Researcher: The target is a bacterial pseudouridine synthase RsuA/RluA-like domain-containing protein.

Target sequence: MFALLFENNDFIVVCKPISLSVHCDDQVAGFAALLSQQLQAKLYVVHRLDKVTSGLMIFAKSSKVAAEFGALFEGHSIAKYYLALSDNKPRKKQGTVKGDMQKSRRSSWKLLKSTNNPAVSRFVSVSAGSGRRLFLLKPETGKTHQLRVALKSIGSAIIGDPIYAALKAAGEPAIVADRCYLHAWQLSFNFANKEYNFRCDPNQGDLFLAPQFLALLEPWADPGSLKWSRA

Starting minibinder: SRAEILAELQREVDRFFARAARDPGLSPLQRRQMATQRQYAELELALLRYLAPEDPDFRRNAREFRRKFRRQYRAIMRSR

In silico complex, binder last:
């Protein structure tokens, strides 16, 4: 059995591995069912990660607590921090990506210039060597594919993204990566008048497991203290 | 059968991580990474087993599971 990062009477926190299959549409429900069996308690889904995304997830232990987390997510009261790798230079190395999102062909999404109900993603970045760039992403909203589309929009599609990764020049195959390099790294929130801070370092993927990768994270150890761009 | 494939995957996971547990050359970081990766492999195998009765792509998913956990294992070993 796997170990939880945190458990109390109200909720649990786990670090989700990357998806096994692109054909399993209800992976989060299956994951919740397996966790419920291990804990002998019913678990409630309060947010989702894409199948290709690894990292921190919260599950509630009751419908009442699930509603409380729902309000925290809707009110933007949960700080979320993601790591991503790209092998393309961004148009800007830090800032904010903001815009409405619209469903497009083949399960993709695109970013619009309109801001009626916008996706909002803040970011900073550093060189990761060998032509790669490491992004620290702080989404304010939780739209489908938001961070993947945000990084594509600045020319830095995520390595191994099956939908949005840039193709090489004509005649070259798509880069075959061992995963999509997007990871839900840290969460911070207040719940029942207590402050919670969680961190799960990436532990899947050759580039995340490379020597010295963890050293790149040291300046971002407390991401809430960074000077984030304005929305 | 799907049950036989799942049992073989479980034995393979057990063999790989038992070998790592006995390796005196692993650093403390590599030991933590192996312990975490074993827990994830067990969880992913349990998910594959849970979905197996209705998964039209079970054999492909089983092959991808094997490939992925072996790759993660080798990546940790190479970080020596």
């Amino acid at each position: 059995m796997f170990a939880l990062l945190f458990e109390n009477n109200d909720f649990i926190v786990v670090c989700k591995p990357i998806s096994l299959s692109v054909h399993c549409d209800d992976q989060v429900a299956g994951f919740a069912a397996l966790l419920s069996q291990q804990l002998q308690a019913k678990l409630y889904v309060v947010h989702r990660l894409d199948k290709v995304t690894s990292g921190l997830m919260i599950f509630a232990k009751s419908s009442k607590v699930a509603a409380e987390f729902g309000a925290l997510f809707e009110g933007h009261s949960i700080a979320k921090y993601y790591l991503a790798l790209s092998d393309n230079k961004p148009r800007k190395k830090q800032g904010t990506v903001k815009g409405d999102m619209q469903k497009s062909r083949r399960s993709s999404w695109k970013l619009l210039k309109s801001t009626n109900n916008p996706a909002v993603s803040r970011f900073v970045s550093v060189s990761a060597g060998s032509g790669r760039r490491l992004f620290l992403l702080k989404p304010e909203t939780g739209k489908t594919h938001q961070l993947r589309v945000a990084l594509k929009s600045i020319g830095s599609a995520i390595i191994g993204d099956p939908i949005y990764a840039a193709l090489k020049a004509a005649g070259e195959p798509a880069i075959v990566a061992d995963r999509c390099y997007l990871h839900a790294w840290q969460l911070s929130f207040n719940f029942a008048n207590k402050e919670y801070n969680f961190r799960c370092d990436p532990n899947q993927g050759d580039l995340f497991l490379a020597p010295q990768f963890l050293a790149l994270l040291e300046p971002w150890a407390d991401p809430g203290s960074l000077k984030w761009s304005r929305a | 059968s799907r049950a036989e494939i799942l049992a073989e995957l479980q034995r393979e996971v057990d063999r790989f991580f038992a070998r790592a547990a006995r390796d005196p050359g692993l650093s403390p970081l590599q030991r933590r990474q192996m312990a975490t990766q074993r827990q994830y492999a067990e969880l992913e195998l349990a998910l594959l087993r849970y979905l197996a009765p209705e998964d039209p792509d079970f054999r492909r998913n089983a092959r991808e599971f094997r490939r992925k956990f072996r790759r993660q294992y080798r990546a940790i070993m190479r970080s020596r």

Modeller: All the structures and binding outcomes here are computed predictions rather than measurements.

Researcher: The first trial swaps glutamate 44 to tyrosine and leucine 51 to tyrosine in the binder's second helix. Glu44 touches the target's Leu20 and hydrogen-bonds to Gln204, while Leu51 rests on its Cys24. What happens?

Modeller: A large predicted gain makes this the working design. Tyr44 keeps glutamate's contacts, adds the target's Pro17 and hydrogen-bonds to the Ile18 backbone. Tyr51 bonds to the target's backbone at Asp26 and Gly30. Tyrosine's broad ring and polar tip plausibly suit both sites, though neither swap can take sole credit.

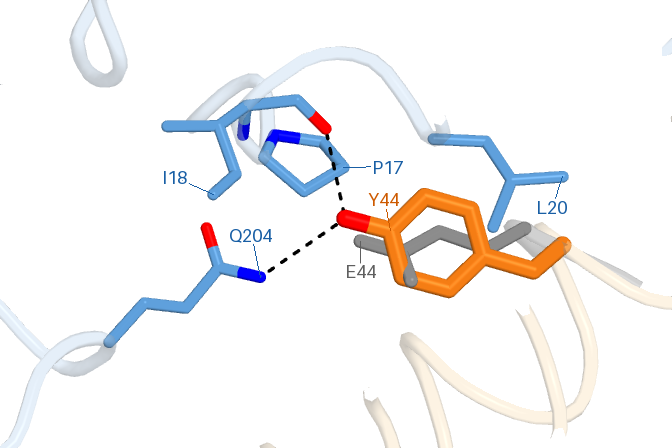
Glutamate 44 to tyrosine near Pro17, Ile18, Leu20 and Gln204, with the old side chain gray, the new one orange and target residues blue. These views use one predicted model apiece and draw its polar contacts as dashes; the text goes by what most predictions agree on, which may be fewer bonds.

Researcher: What about leucine 43 to methionine, glutamate 64 to asparagine and glutamine 72 to aspartate? Leu43 sits against the target's Phe2, Pro17 and Phe31. In the binder's third helix, Glu64 grazes the target's Leu20 and Ser21, and Gln72 its Gln204 and Leu209.

Modeller: Binding is predicted to weaken sharply, with no reliable complex. Flexible methionine may fit the hydrophobic patch less well, or aspartate's charge may be unwelcome near the target's Leu209.

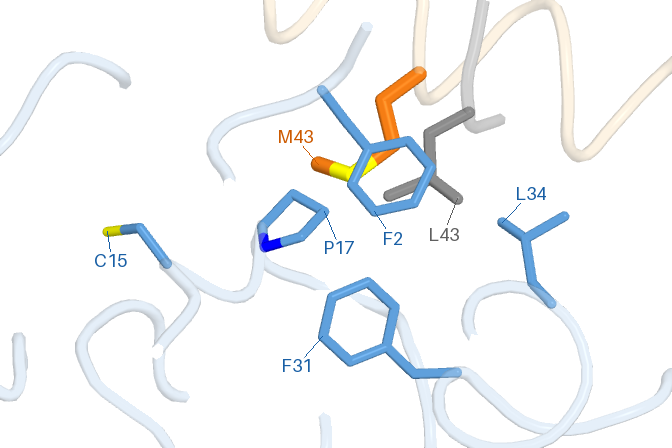
Leucine 43 to methionine beside the target's Phe2, Pro17 and Phe31.

Researcher: Next come tyrosine 40 to serine, leucine 47 to methionine and alanine 75 to valine. Tyr40 lies against the target's Pro17, Asn203 and Gln204, hydrogen-bonding to Asn203 and the Cys15 backbone. Leu47 covers the target's Gly30 and Leu34, and Ala75 skims its Asp206 and Leu209.

Modeller: That is a large predicted loss, and the binder's placement becomes uncertain. I suspect serine, which is too short to supply tyrosine's packing or reach its partners.

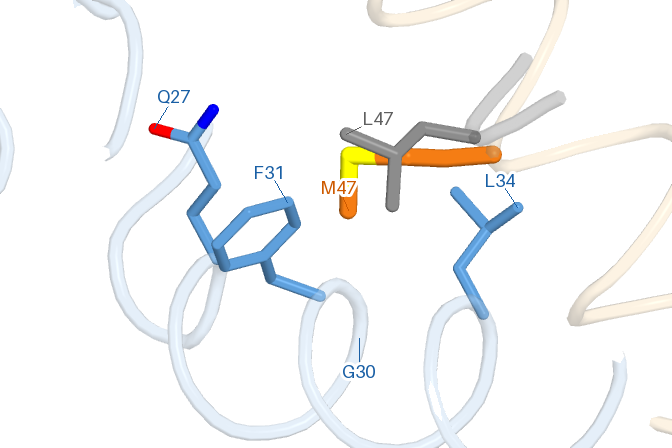
Leucine 47 to methionine near the target's Gly30 and Leu34.

Researcher: How about leucine 43 to phenylalanine, tyrosine 51 to leucine and glutamine 72 to asparagine? Leu43 occupies that hydrophobic patch, Tyr51 bonds to the target's backbone, and Gln72 makes only glancing contact.

Modeller: This variant is predicted to bind more tightly and becomes the working design. Phe43 keeps the target's Phe2, Pro17 and Phe31 and also reaches Leu34, probably filling the patch better. Asn72 settles against the target's Gln204 and Leu209 and bonds to the Gly205 backbone. Leu51 just brushes its Asp26, so Tyr51's bonds seem dispensable.

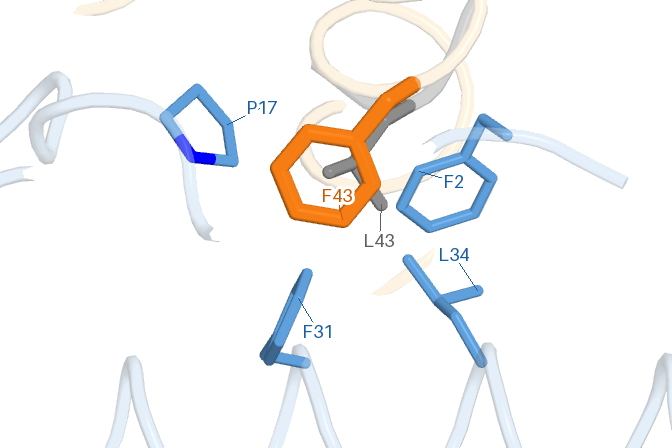
Leucine 43 to phenylalanine among the target's Phe2, Pro17, Phe31 and Leu34.

Researcher: Take glutamine 37 to histidine, tyrosine 40 to lysine and phenylalanine 43 to tyrosine. Gln37 bonds to the backbone of the target's Asn203, and both rings touch its Pro17.

Modeller: The design is predicted to bind far more weakly, without a dependable pose. Lysine lacks the flat packing surface, and Tyr43 may push a hydroxyl into hydrophobic surroundings.

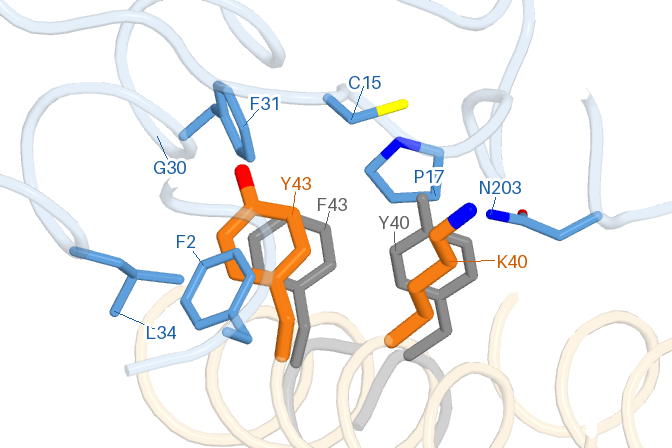
Phenylalanine 43 to tyrosine and tyrosine 40 to lysine, laid onto the earlier pose near the target's Phe2, Pro17 and Asn203.

Researcher: At those same positions, with the same contacts, what about glutamine 37 to asparagine, tyrosine 40 to alanine and phenylalanine 43 to isoleucine?

Modeller: The predicted loss is large, and no trustworthy complex emerges. All three side chains shrink, which probably leaves gaps around the target's Pro17 and Asn203.

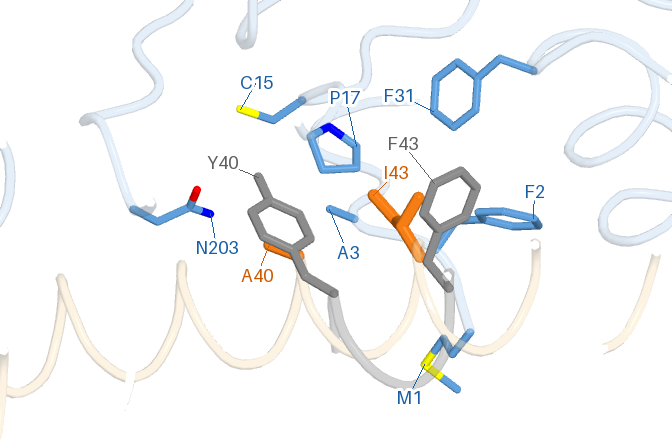
Phenylalanine 43 to isoleucine and tyrosine 40 to alanine near the target's Pro17, Phe31 and Asn203.

Researcher: Now tyrosine 40 to arginine, leucine 47 to serine and leucine 48 to threonine. Tyr40 bonds to the target's Cys15 and Asn203, Leu47 covers its Gly30 and Leu34, and Leu48 meets its Leu20.

Modeller: These are predicted to weaken binding greatly, leaving the pose unresolved. Arginine has length but a different shape and a charge, and the small polar replacements likely give up hydrophobic packing.

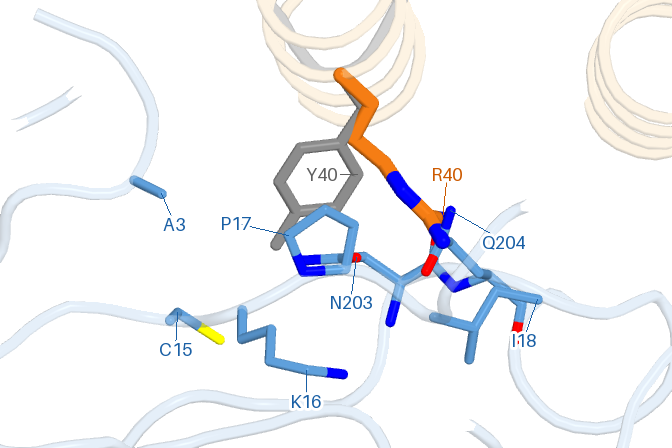
Tyrosine 40 to arginine, laid onto the earlier pose near the target's Cys15, Pro17 and Asn203.

Researcher: And phenylalanine 16 to leucine with lysine 68 to alanine? Phe16, in the first helix, has no consistent target contact. Lys68 lies along the target's Ile18 and Leu20.

Modeller: Predicted binding is much weaker. Neither new residue holds a lasting contact with the target. Alanine may be too short to cover that loop, while Leu16 could disturb the binder's own fold, which these contacts cannot show.

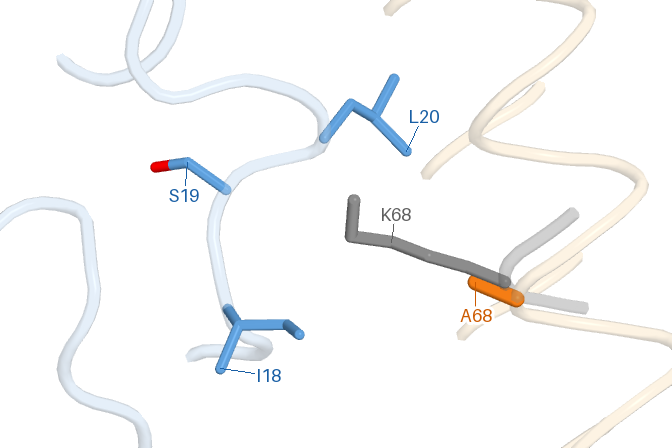
Lysine 68 to alanine beside the target's Ile18, Ser19 and Leu20.

Researcher: Consider glutamine 39 to leucine, tyrosine 40 to arginine and alanine 46 to aspartate. Gln39 grazes the target's Phe2 and Ala3, Tyr40 spans its Cys15 and Asn203, and Ala46 touches its Leu34.

Modeller: A large predicted loss follows, with no convincing placement. Besides losing Tyr40, the binder puts a charge next to the target's Leu34, which is probably costly.

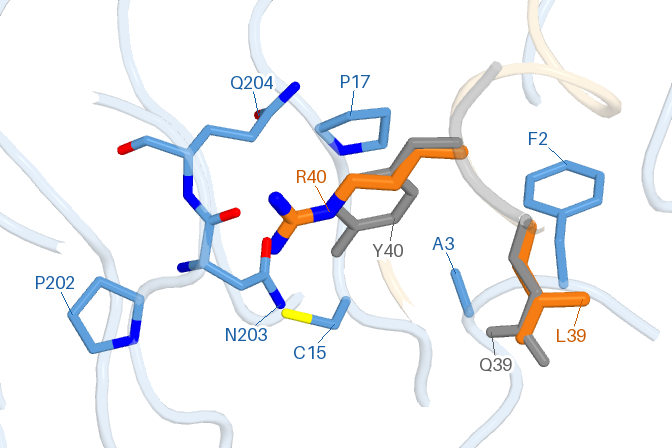
Tyrosine 40 to arginine and glutamine 39 to leucine, laid onto the earlier pose near the target's Phe2, Ala3 and Pro17.

Researcher: What of tyrosine 44 to aspartate, lysine 68 to alanine and asparagine 72 to glutamine? Tyr44 and Lys68 both contact the target's Ile18 and Leu20, and Asn72 bonds to its Gly205.

Modeller: They are predicted to weaken binding severely, and the pose is unreliable. Shortening both 44 and 68 probably uncovers the target's hydrophobic loop residues.

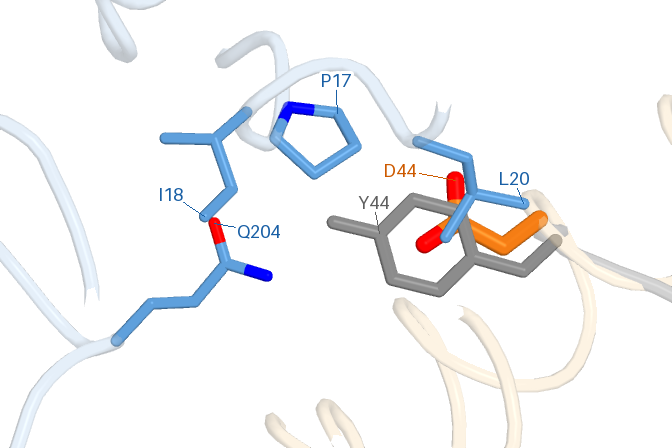
Tyrosine 44 to aspartate, laid onto the earlier pose by the target's Pro17, Ile18, Leu20 and Gln204.

Researcher: Then tyrosine 40 to phenylalanine, phenylalanine 43 to leucine and arginine 60 to glutamine. Tyr40 bonds to the target's Cys15 and Asn203, Phe43 sits in its hydrophobic patch, and Arg60 touches its His23.

Modeller: This binder is predicted to bind much more weakly, with no settled pose. Earlier designs dock with Leu43, so suspicion falls on Tyr40's missing hydroxyl, though that change isn't isolated.

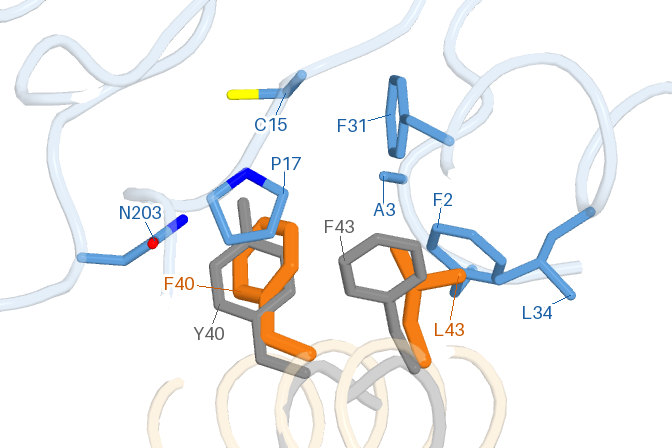
Tyrosine 40 to phenylalanine and phenylalanine 43 to leucine, laid onto the earlier pose near the target's Cys15, Pro17 and Phe31.

Researcher: How do tyrosine 44 to histidine, tyrosine 50 to arginine and isoleucine 76 to threonine fare? Tyr44 meets the target's Pro17 and Leu20, Tyr50 its Gly30 and Ala33, and Ile76 its Leu209.

Modeller: The predicted loss is large, and the docking is uncertain. Each swap sets a more polar group against nonpolar surface, and histidine may fall short of Tyr44's bonding partners.

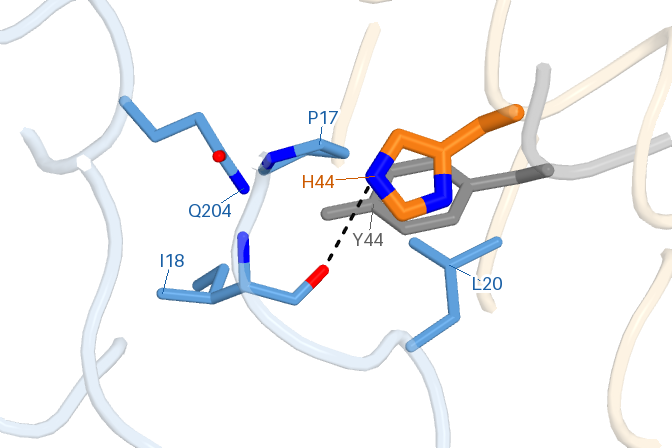
Tyrosine 44 to histidine near the target's Pro17, Ile18, Leu20 and Gln204.

Researcher: Next, leucine 47 to arginine and arginine 71 to methionine. Leu47 covers the target's Gly30 and Leu34, while Arg71 forms salt bridges with its Asp178 and Asp206.

Modeller: Much weaker binding is predicted, without a credible complex. A bulky charge likely fits poorly against the target's helix. Methionine cannot form the salt bridges, but this pair doesn't show whether they matter.

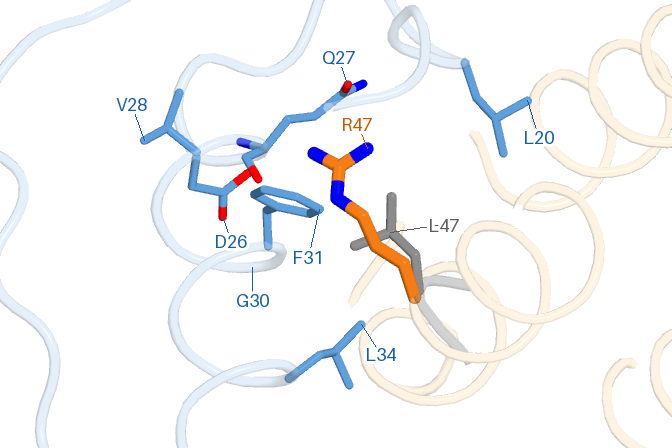
Leucine 47 to arginine, laid onto the earlier pose near the target's Gln27, Gly30 and Leu34.

Researcher: What about leucine 47 to methionine, aspartate 57 to asparagine and glutamate 64 to proline? Leu47 has those same contacts, Asp57 in a binder loop brushes the target's His23, and Glu64 skims its Leu20.

Modeller: It is predicted to bind more weakly. Met47 keeps leucine's partners and Pro64 still skims the target's Leu20, but Asn57 drifts out of contact and the binder's Lys68 leaves the target's Ile18. Proline may distort the third helix.

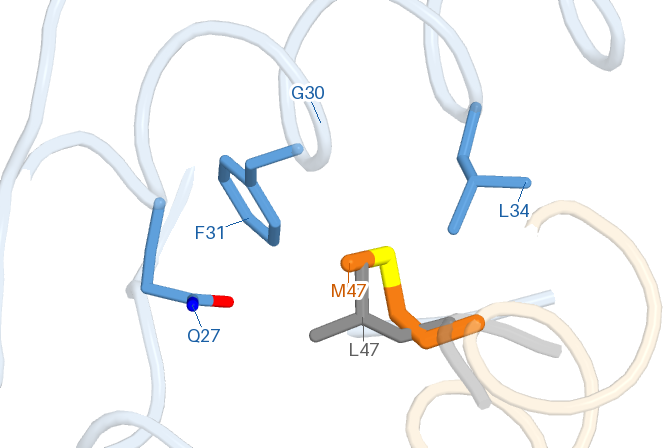
Leucine 47 to methionine against the target's Gly30 and Leu34.

Researcher: Now glutamine 39 to glutamate, lysine 68 to glutamine and arginine 71 to valine. Gln39 grazes the target's Phe2 and Ala3, Lys68 lies on its Ile18 and Leu20, and Arg71 pairs with its two aspartates.

Modeller: These are predicted to strengthen binding, giving a new working design. Glu39 presses against the target's Phe2 and Ala3 and bonds to the Ala3 backbone. Gln68 retains the target's Ile18, and Val71 touches its Asp178, whose backbone now bonds to the binder's Arg67. The new hydrogen bonds may explain the gain, and Arg71's salt bridges appear unnecessary.

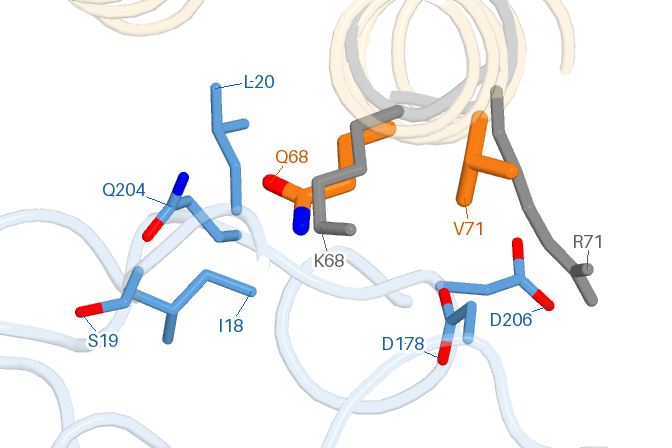
Lysine 68 to glutamine and arginine 71 to valine near the target's Ile18, Asp178 and Asp206.

Researcher: And tyrosine 44 to glutamate, glutamate 64 to alanine and asparagine 72 to glutamine? Tyr44 and Glu64 both touch the target's Leu20, and Asn72 bonds to its Gly205.

Modeller: That brings a large predicted loss and no dependable pose. The starting design docks with Glu44 and Gln72, so the combination probably matters, with less cover for the target's Leu20 as one possible cause.

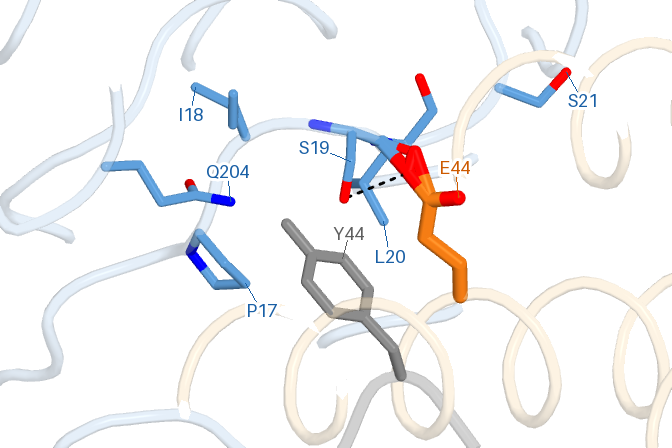
Tyrosine 44 to glutamate near the target's Pro17, Ile18, Leu20 and Gln204.

Researcher: Take tyrosine 40 to glutamate, valine 71 to proline and serine 79 to alanine. Tyr40 now touches the target's Phe2 alongside its earlier partners, Val71 meets the target's Asp178, and Ser79 its Pro211.

Modeller: Binding is predicted to weaken greatly, and the placement is unclear. Glutamate lacks tyrosine's ring and cannot donate its hydrogen bond, while proline may kink the helix.

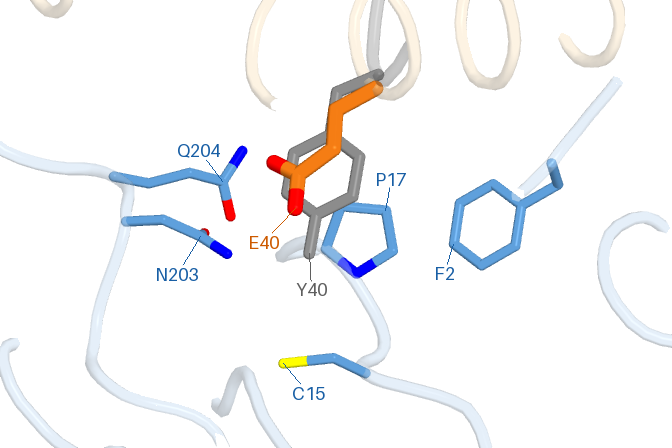
Tyrosine 40 to glutamate, laid onto the earlier pose near the target's Phe2, Cys15, Pro17 and Asn203.

Researcher: Which design comes out best overall?

Modeller: The working design carrying Glu39, Phe43, Tyr44, Gln68, Val71 and Asn72. It has a confidently modelled interface and is predicted to bind far more tightly than the start.

Its sequence: SRAEILAELQREVDRFFARAARDPGLSPLQRRQMATQREYAEFYLALLRYLAPEDPDFRRNAREFRRQFRVNYRAIMRSR

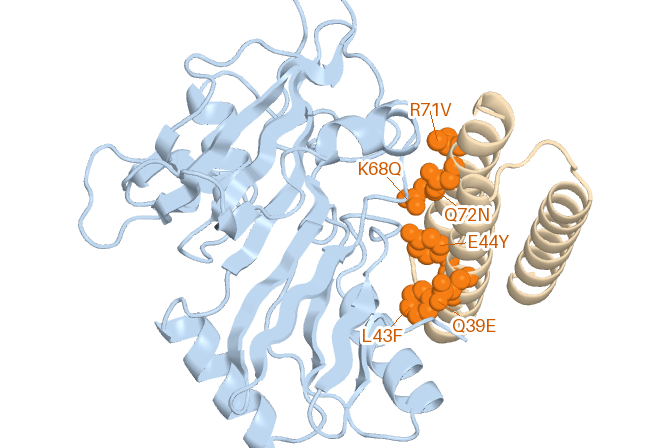
The final complex, with the target pale blue, the binder pale orange and side chains differing from the start as orange spheres.

Researcher: So what does this target want from a binder?

Modeller: The predictions favor three aromatic residues on the binder's second helix, around the target's Pro17. Tyr40 and Tyr44 combine packing with hydrogen bonds to the target's backbone, and Phe43 fills the patch formed with the target's Phe2, Phe31 and Leu34. Nearby, they favor hydrophobic cover from Leu47, Leu48 and Tyr50, and backbone bonds from Gln37 and Glu39. On the third helix, they favor Asn72 reaching the target's Gly205, a side chain at 68 long enough to meet its Ile18, and Ile76 against its Leu209. Position 71 needs no charge.

Since the swaps come in groups, individual roles remain inferences. Still, the predictions argue against replacing Tyr40 or Tyr44, putting charged or small polar residues on the hydrophobic face at 46 to 48, and placing proline within the third helix.